Mutating a helical minibinder against a Rhizoctonia solani inhibitor I9 domain protein

The target is an inhibitor I9 domain-containing protein from Rhizoctonia solani, possibly just one domain of it: MDYNMSKTPSRIIIAKDGKNIIPDRYIVELKPEGDLNGHLDWMREQAMQHSSQFEVIQKYEFINGYAAKLNGLVLENLAQRDDVKAIVADRVGTLDT

The starting binder, 84 residues long: SLLKAFEKQEMAYLKETKRLIDAGDFEGARATLKAMGKASRAFVKEVAKAEELEESEDEIEGRLLGLLFAGIDLEQELERKANQ

This is the structural model for those sequences.
């Protein structure tokens, strides 16, 4: 058995080579049973408590999720929440390039 | 392969969603997008159980991300048209 299990290894999908990743911008998918609005309220409180950035860009109903600007400790706290299914680094939002 | 079958299924969801948006059936489009999301979750569970995969983790991740962004684009279009 591998003793080197990370705390939440299956919750974050980060592109390995990081092509055209937008810094500090993530797409967050919640579990289907997750409460999106309650989750967002908690995230805003975390950002205030830590003087960190958390800005919701858009909500996505089909994944019960959202896109947001966030960083640092807030990202760490997000990754440990039980209602998070996946966190994906956002990519270039320019037209096809 | 498991990825190939999954991508075919997801492309069908995307095509149906687009058709429903163009037809003004926004509730149907939302339901089809939700089904796409559910199928994606089921695929991730199947990948976790697989003993061997033909595709690398990077290829699978890239395909999942491509489908995710395609769904995001369609939901944005759906919201925009539903509010016109």
């Amino acid at each position: 058995m591998d003793y080197n299990m990370s705390k939440t290894p299956s919750r974050i999908i980060i592109a390995k080579d990081g092509k055209n990743i937008i810094p500090d911008r993530y797409i967050v998918e919640l579990k289907p049973e997750g409460d999106l609005n309650g989750h967002l309220d908690w995230m805003r409180e975390q950002a205030m408590q830590h003087s960190s950035q958390f800005e919701v860009i858009q909500k996505y109903e089909f994944i019960n999720g959202y896109a947001a600007k966030l960083n640092g400790l807030v990202l760490e706290n997000l990754a440990q929440r039980d209602d998070v299914k996946a966190i994906v680094a956002d990519r270039v939002g320019t037209l096809d390039t | 392969s498991l990825l190939k079958a999954f991508e075919k299924q997801e492309m069908a969801y995307l095509k149906e969603t687009k058709r429903l948006i163009d037809a003004g059936d926004f509730e149907g489009a939302r339901a089809t997008l939700k089904a796409m999301g559910k199928a994606s979750r089921a695929f991730v569970k199947e990948v976790a159980k697989a003993e061997e995969l033909e595709e690398s983790e990077d290829e699978i991740e890239g395909r999942l991300l491509g489908l995710l962004f395609a769904g995001i684009d369609l939901e944005q279009e759906l919201e925009r048209k539903a509010n016109q």

The site combines target strands and nearby loops, with hydrophobic I27, Y60, F62, I63 and V88 alongside charged E61 and R91. The binder's third helix supplies most of the starting contacts, through L65, L68, F69, I72, E75 and Q76. From its second helix, K34 forms a salt bridge with target E61 and R41 rests against target P32. All structures and effects on binding here are computed predictions, and none has been measured. Each mutant is compared with the parent sequence, meaning the best design up to that point.

If the binder undergoes F69H/E75R, its complex with the target is predicted to form far less readily. In the parent, F69 lies against target I27 and R91, while E75 leans on target Y60 and hydrogen bonds to the backbone of target E61. The mutant has no reliable placement. Histidine is more polar than phenylalanine, and arginine cannot accept a hydrogen bond as glutamate does, so either mutation could be responsible.

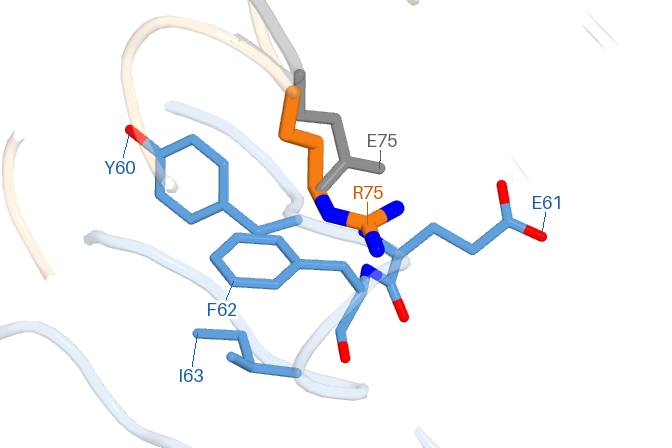
E75R overlaid on the parent's pose near target Y60, E61, F62 and I63, with the old side chain gray, the new one orange and target residues blue. The close-ups each come from a single predicted structure, whose polar contacts are dashed; the description keeps to bonds found in a majority of the models.

With K49A, predicted binding holds steady. Neither lysine nor alanine at this second-helix position makes a lasting contact with the target, so the lost charge probably matters little. The parent keeps K49.

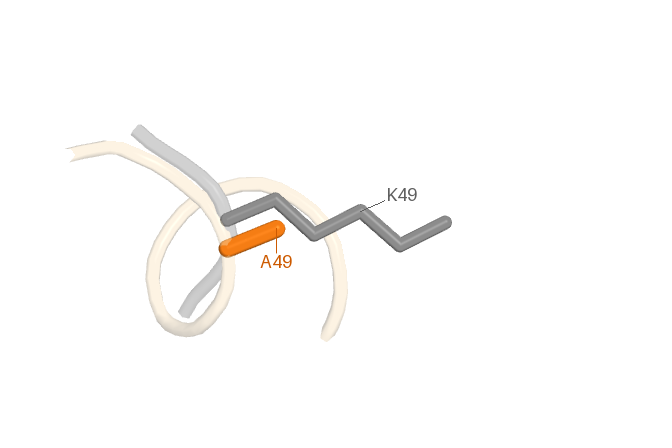
K49A, with the old binder overlaid on the new pose and no target residue close enough to draw.

The binder with E75I should bind the target less avidly than the parent sequence. Glutamate offers both a contact with target Y60 and a hydrogen bond to the target backbone, and with isoleucine the docking becomes uncertain. Isoleucine has no polar group, which suggests that hydrophobic contact alone is not enough here. E75 stays.

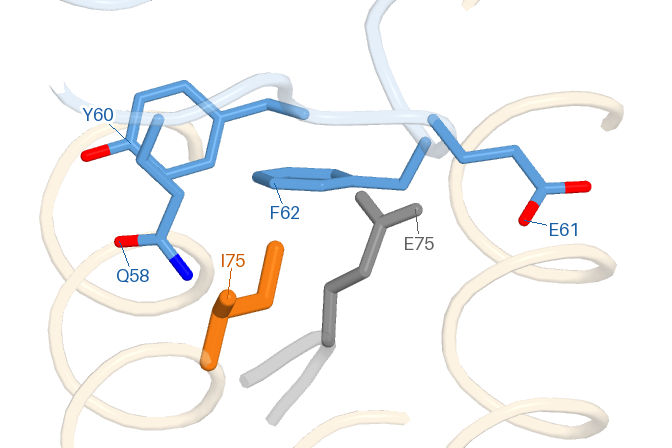
E75I beside target Q58, Y60, E61 and F62.

In terms of predicted binding, G71Y is a long step backward. Binder G71, on the third helix, only grazes target F62, and the tyrosine mutant finds no convincing pose. A glycine at an interface can look like a hole to fill, but this one probably leaves too little room for a ring.

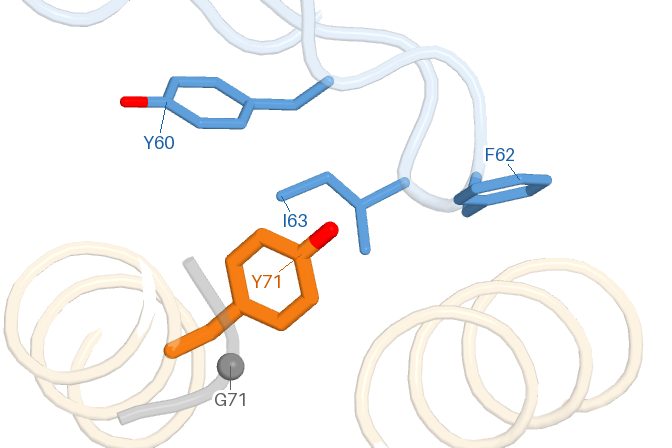
G71Y near target Y60, F62 and I63.

The G37M variant's engagement with the target likely intensifies. Binder G37, on the second helix, also just brushes target F62, but methionine reaches both F62 and I63, and the binder shifts its pose. A flexible nonpolar chain suits these two loop residues and plausibly fills space that glycine leaves empty. Methionine is also generally a better helix former. G37M joins the parent sequence.

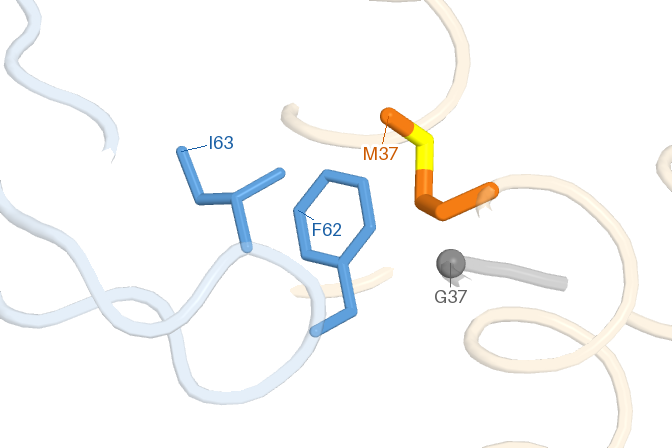
G37M next to target F62 and I63.

For this binder, E61L is predicted to hinder binding severely. This is the binder's own E61, a third-helix residue in faint contact with target I13. Leucine might seem a natural partner for isoleucine, yet the mutant cannot be placed with confidence. So slight a contact does not explain the loss, and the glutamate stays.

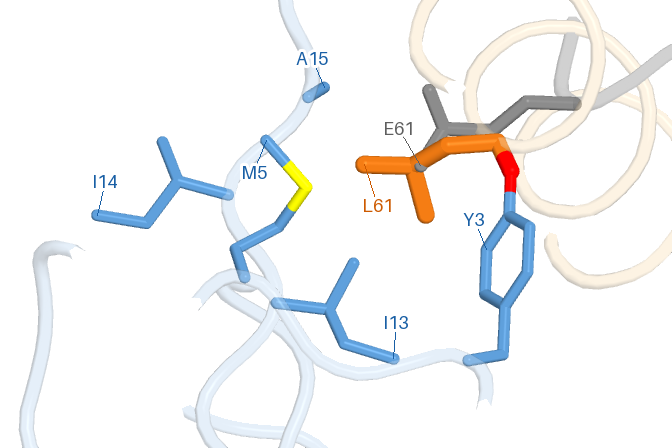
Binder E61L near target Y3, M5, I13, I14 and A15.

If the binder undergoes D73Q, the complex is expected to form much less readily. Binder D73 sits on the third helix at the edge of contact with target R91, and glutamine leaves the binding mode unresolved. A negative charge near that arginine may be useful even without a steady salt bridge, or the longer side chain may fit poorly.

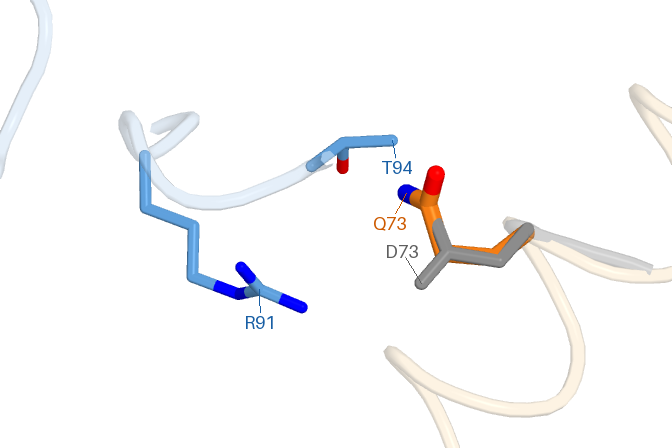
D73Q overlaid on the parent's pose, with target R91 and T94.

With R41Q/G71W, modelled binding weakens sharply. In the current parent, R41 lightly touches target E29, P32 and K85, and G71 skims target F62. The mutant has no dependable pose. Crowding by tryptophan would agree with the G71Y result, so this pair tells us little about R41Q itself.

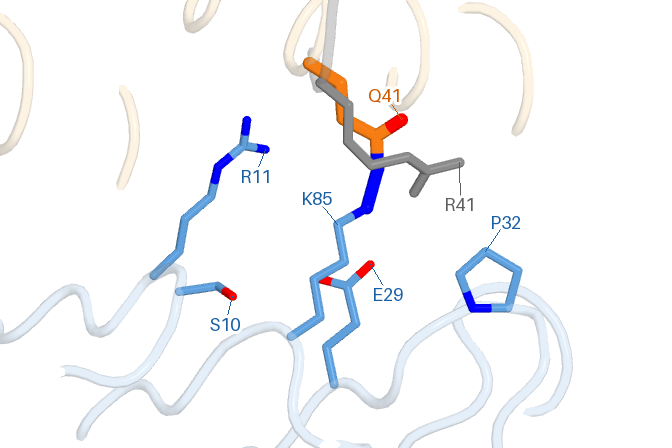
R41Q near target E29, P32 and K85.

The binder with L33V should bind far less avidly than the parent sequence. L33, on the second helix, nestles against target F62, and with valine there is no well-defined complex. Valine is shorter and branches close to the backbone, so it may fall short of the ring or unsettle the binder's own helix packing. Even a conservative hydrophobic swap can be costly.

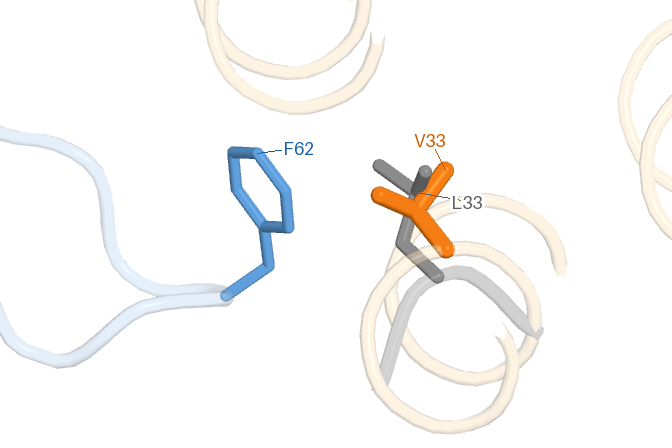
L33V overlaid on the parent's pose, with target F62.

In terms of computed binding, L33V/L65Y is a major setback. The parent's L33 contacts target F62 and its L65 contacts target V88, whereas the mutant's position is uncertain. Since L33V causes a large loss alone, all we learn about tyrosine at 65 is that it does not rescue it.

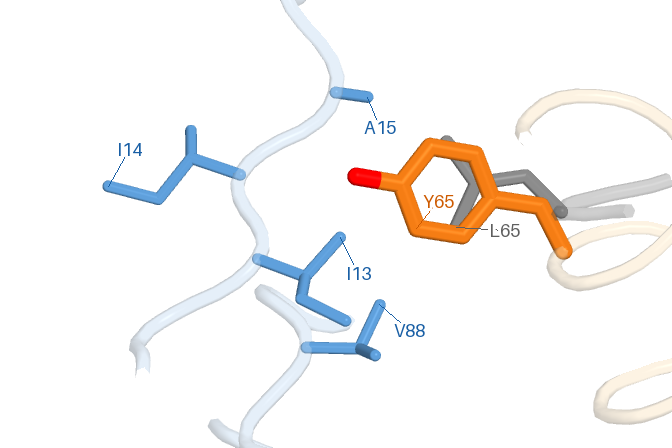
L65Y near target I13, I14, A15 and V88.

The L33M/I72R variant's engagement with the target likely fades a great deal. Besides replacing the leucine against target F62, it changes binder I72, which sits among target I27, Y60 and F62. No trustworthy pose emerges. Burying a charge in that hydrophobic cluster is a plausible cause, but the methionine may contribute too. The parent keeps both residues.

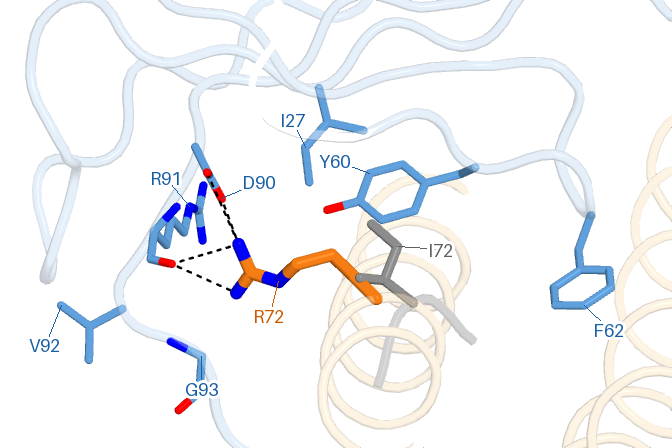
I72R with target I27, Y60, F62, D90 and R91.

For this binder, M37L is predicted to be binding-neutral. Methionine contacts target F62 and I63, while leucine keeps only I63. Elsewhere, salt bridges appear between binder R41 and target E29 and between binder D58 and target K16, perhaps offsetting that loss. Position 37 seems to accept either nonpolar side chain, and M37 is retained.

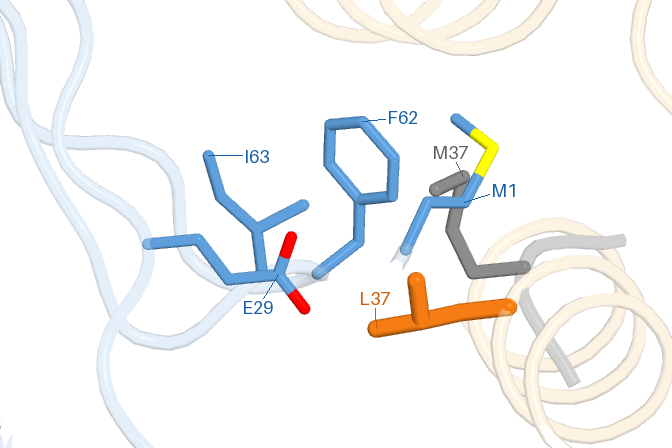
M37L near target M1, E29, F62 and I63.

If the binder undergoes D73Y, the complex should form far less readily. The aspartate's marginal contact with target R91 gives way to an uncertain pose, as it does with glutamine. Both replacements are neutral and larger than aspartate, so charge and size remain equally possible explanations.

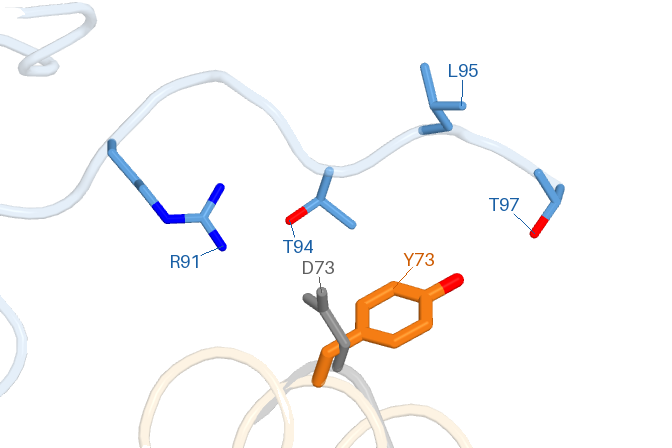
D73Y overlaid on the parent's pose, with target R91, T94, L95 and T97.

With K45R/L68F, predicted binding is about unchanged. Binder position 45 makes no persistent target contact with either residue. L68 touches target F62, I63 and V88 only lightly in this parent, whereas phenylalanine settles against I27, I63 and V88. Binder D58 also gains a salt bridge with target K16, and binder L65 meets target A15. There appears to be room for a ring at 68, but the added contacts bring no net gain, and neither mutation is kept.

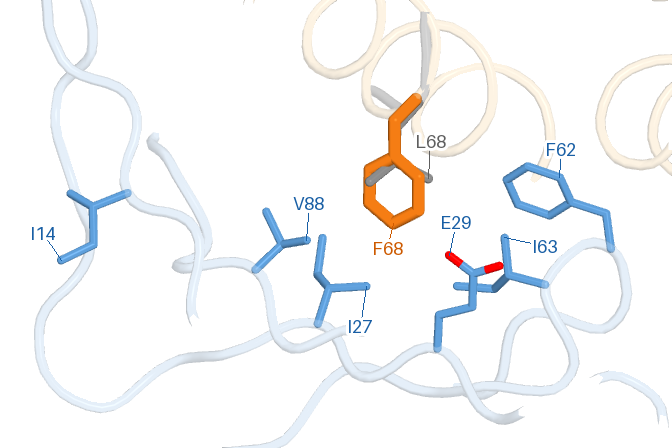
L68F among target I27, F62, I63 and V88.

The binder with K8R/G66D should bind more avidly than the parent sequence. Position 8, on the first helix, has no stable target contact before or after. G66, on the third helix, has none either, but aspartate there forms a salt bridge with target R91. Binder R41 also picks up contact with target P32, and binder D58 with target K16. The new charge pair is the likeliest explanation, although neither mutation is tested alone. Both are carried forward.

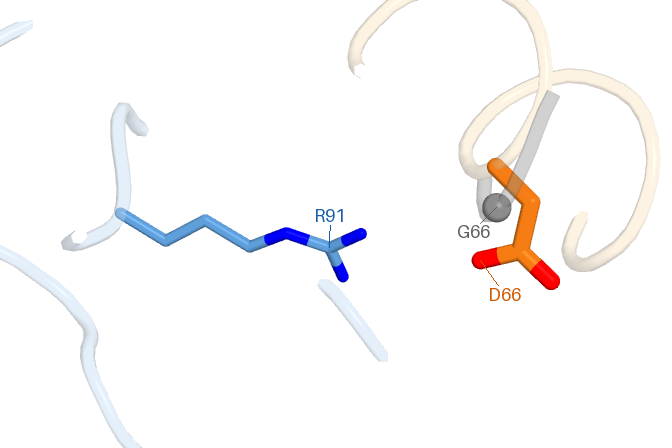
G66D with target R91.

In terms of predicted binding, L65V is an improvement over the parent sequence. Valine keeps leucine's contacts with target I13 and V88, but the pose shifts. Binder R30 gains contact with target E61, binder F69 with target I27, and binder R41 forms a salt bridge with target E29. In exchange, R41 leaves target P32, and binder Q76 loses its hydrogen bond to target Y60. The shorter side chain may let the helices seat more favorably as a whole. L65V enters the parent.

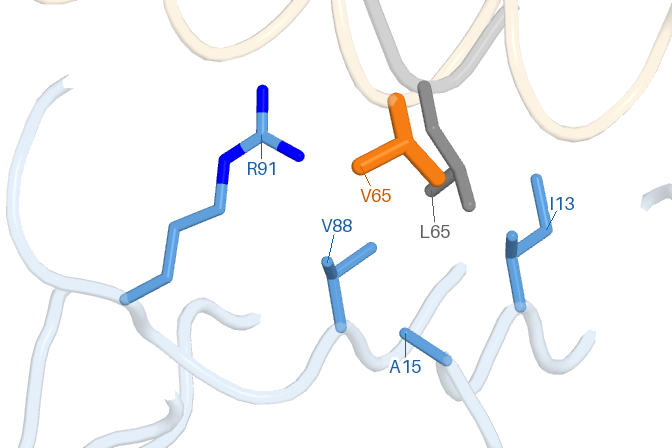
L65V near target I13, A15, V88 and R91.

The E79N variant's engagement with the target likely remains steady. Position 79 lies farther along the binder's third helix, and neither glutamate nor asparagine holds a contact with the target. Its charge seems unimportant to the interface, and E79 stays.

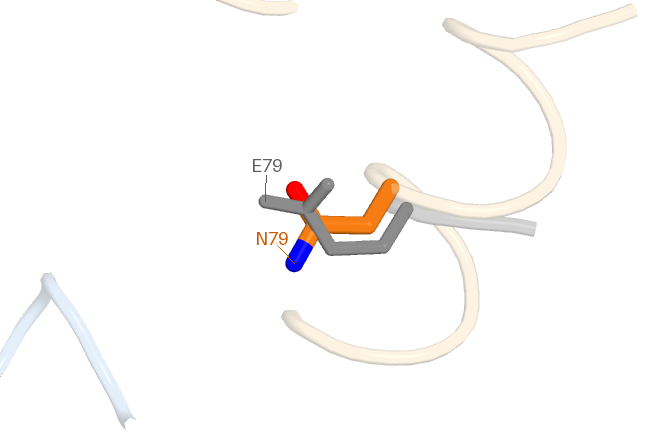
E79N, with no target residue close enough to draw.

For this binder, A50E is expected to be binding-neutral. This second-helix position makes no sustained target contact as alanine or glutamate, so the added charge presumably has no partner there. The mutation is not kept.

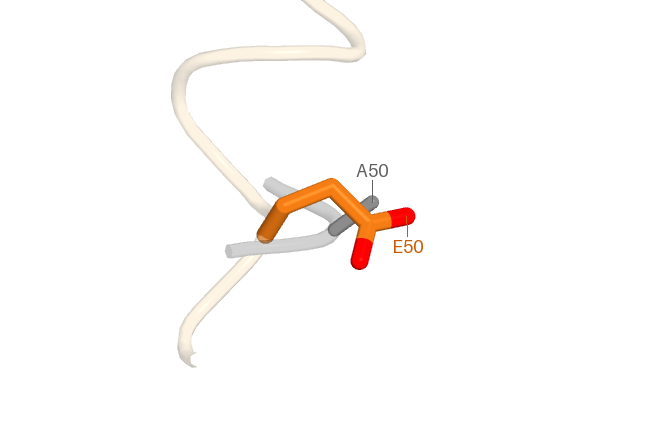
A50E, with no target residue near enough to show.

The best design overall carries K8R/G37M/L65V/G66D. It is predicted to bind far better than the starting binder, and its interface is modelled with confidence.

Its sequence is: SLLKAFERQEMAYLKETKRLIDAGDFEGARATLKAMMKASRAFVKEVAKAEELEESEDEIEGRLVDLLFAGIDLEQELERKANQ

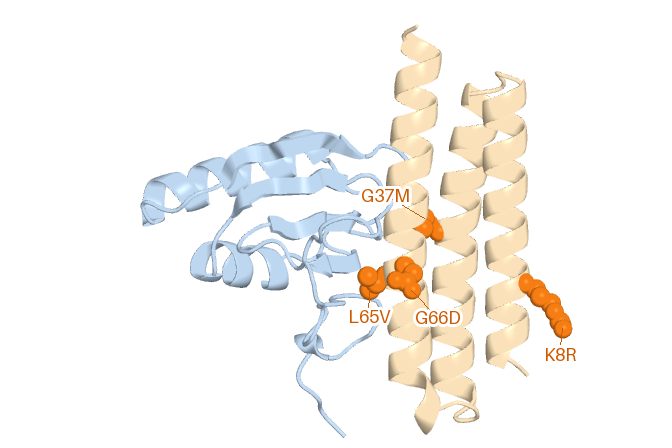
The whole final complex, with the target pale blue, the binder pale orange and side chains that differ from the start as orange spheres.

For this target, the predictions favor hydrophobic coverage from two helices. On the binder's second helix, that means leucine at 33 against target F62, and methionine or leucine at 37 reaching target I63. On the third, I72 covers target I27, Y60 and F62, while leucine or phenylalanine at 68 meets I27, I63 and V88. Binder F69 spans target I27, V88, D90 and R91, and valine is preferred to leucine at 65, against target I13 and V88. The case for F69 and I72 rests mainly on their contacts, since neither is mutated alone.

Around that core, the modelled interface uses matching polar groups. Binder R30 and K34 pair with target E61, binder R41 with target E29, and binder D66 with target R91. Glutamate at binder position 75 hydrogen bonds to the backbone of target E61 and F62. The predictions also favor keeping the binder's G71, D73 and E61, slight as their contacts are. They argue against a large ring at 71, valine at 33, isoleucine at 75, leucine at 61, and glutamine or tyrosine at 73, and they show no benefit from the changes tried outside the interface at 49, 50 and 79.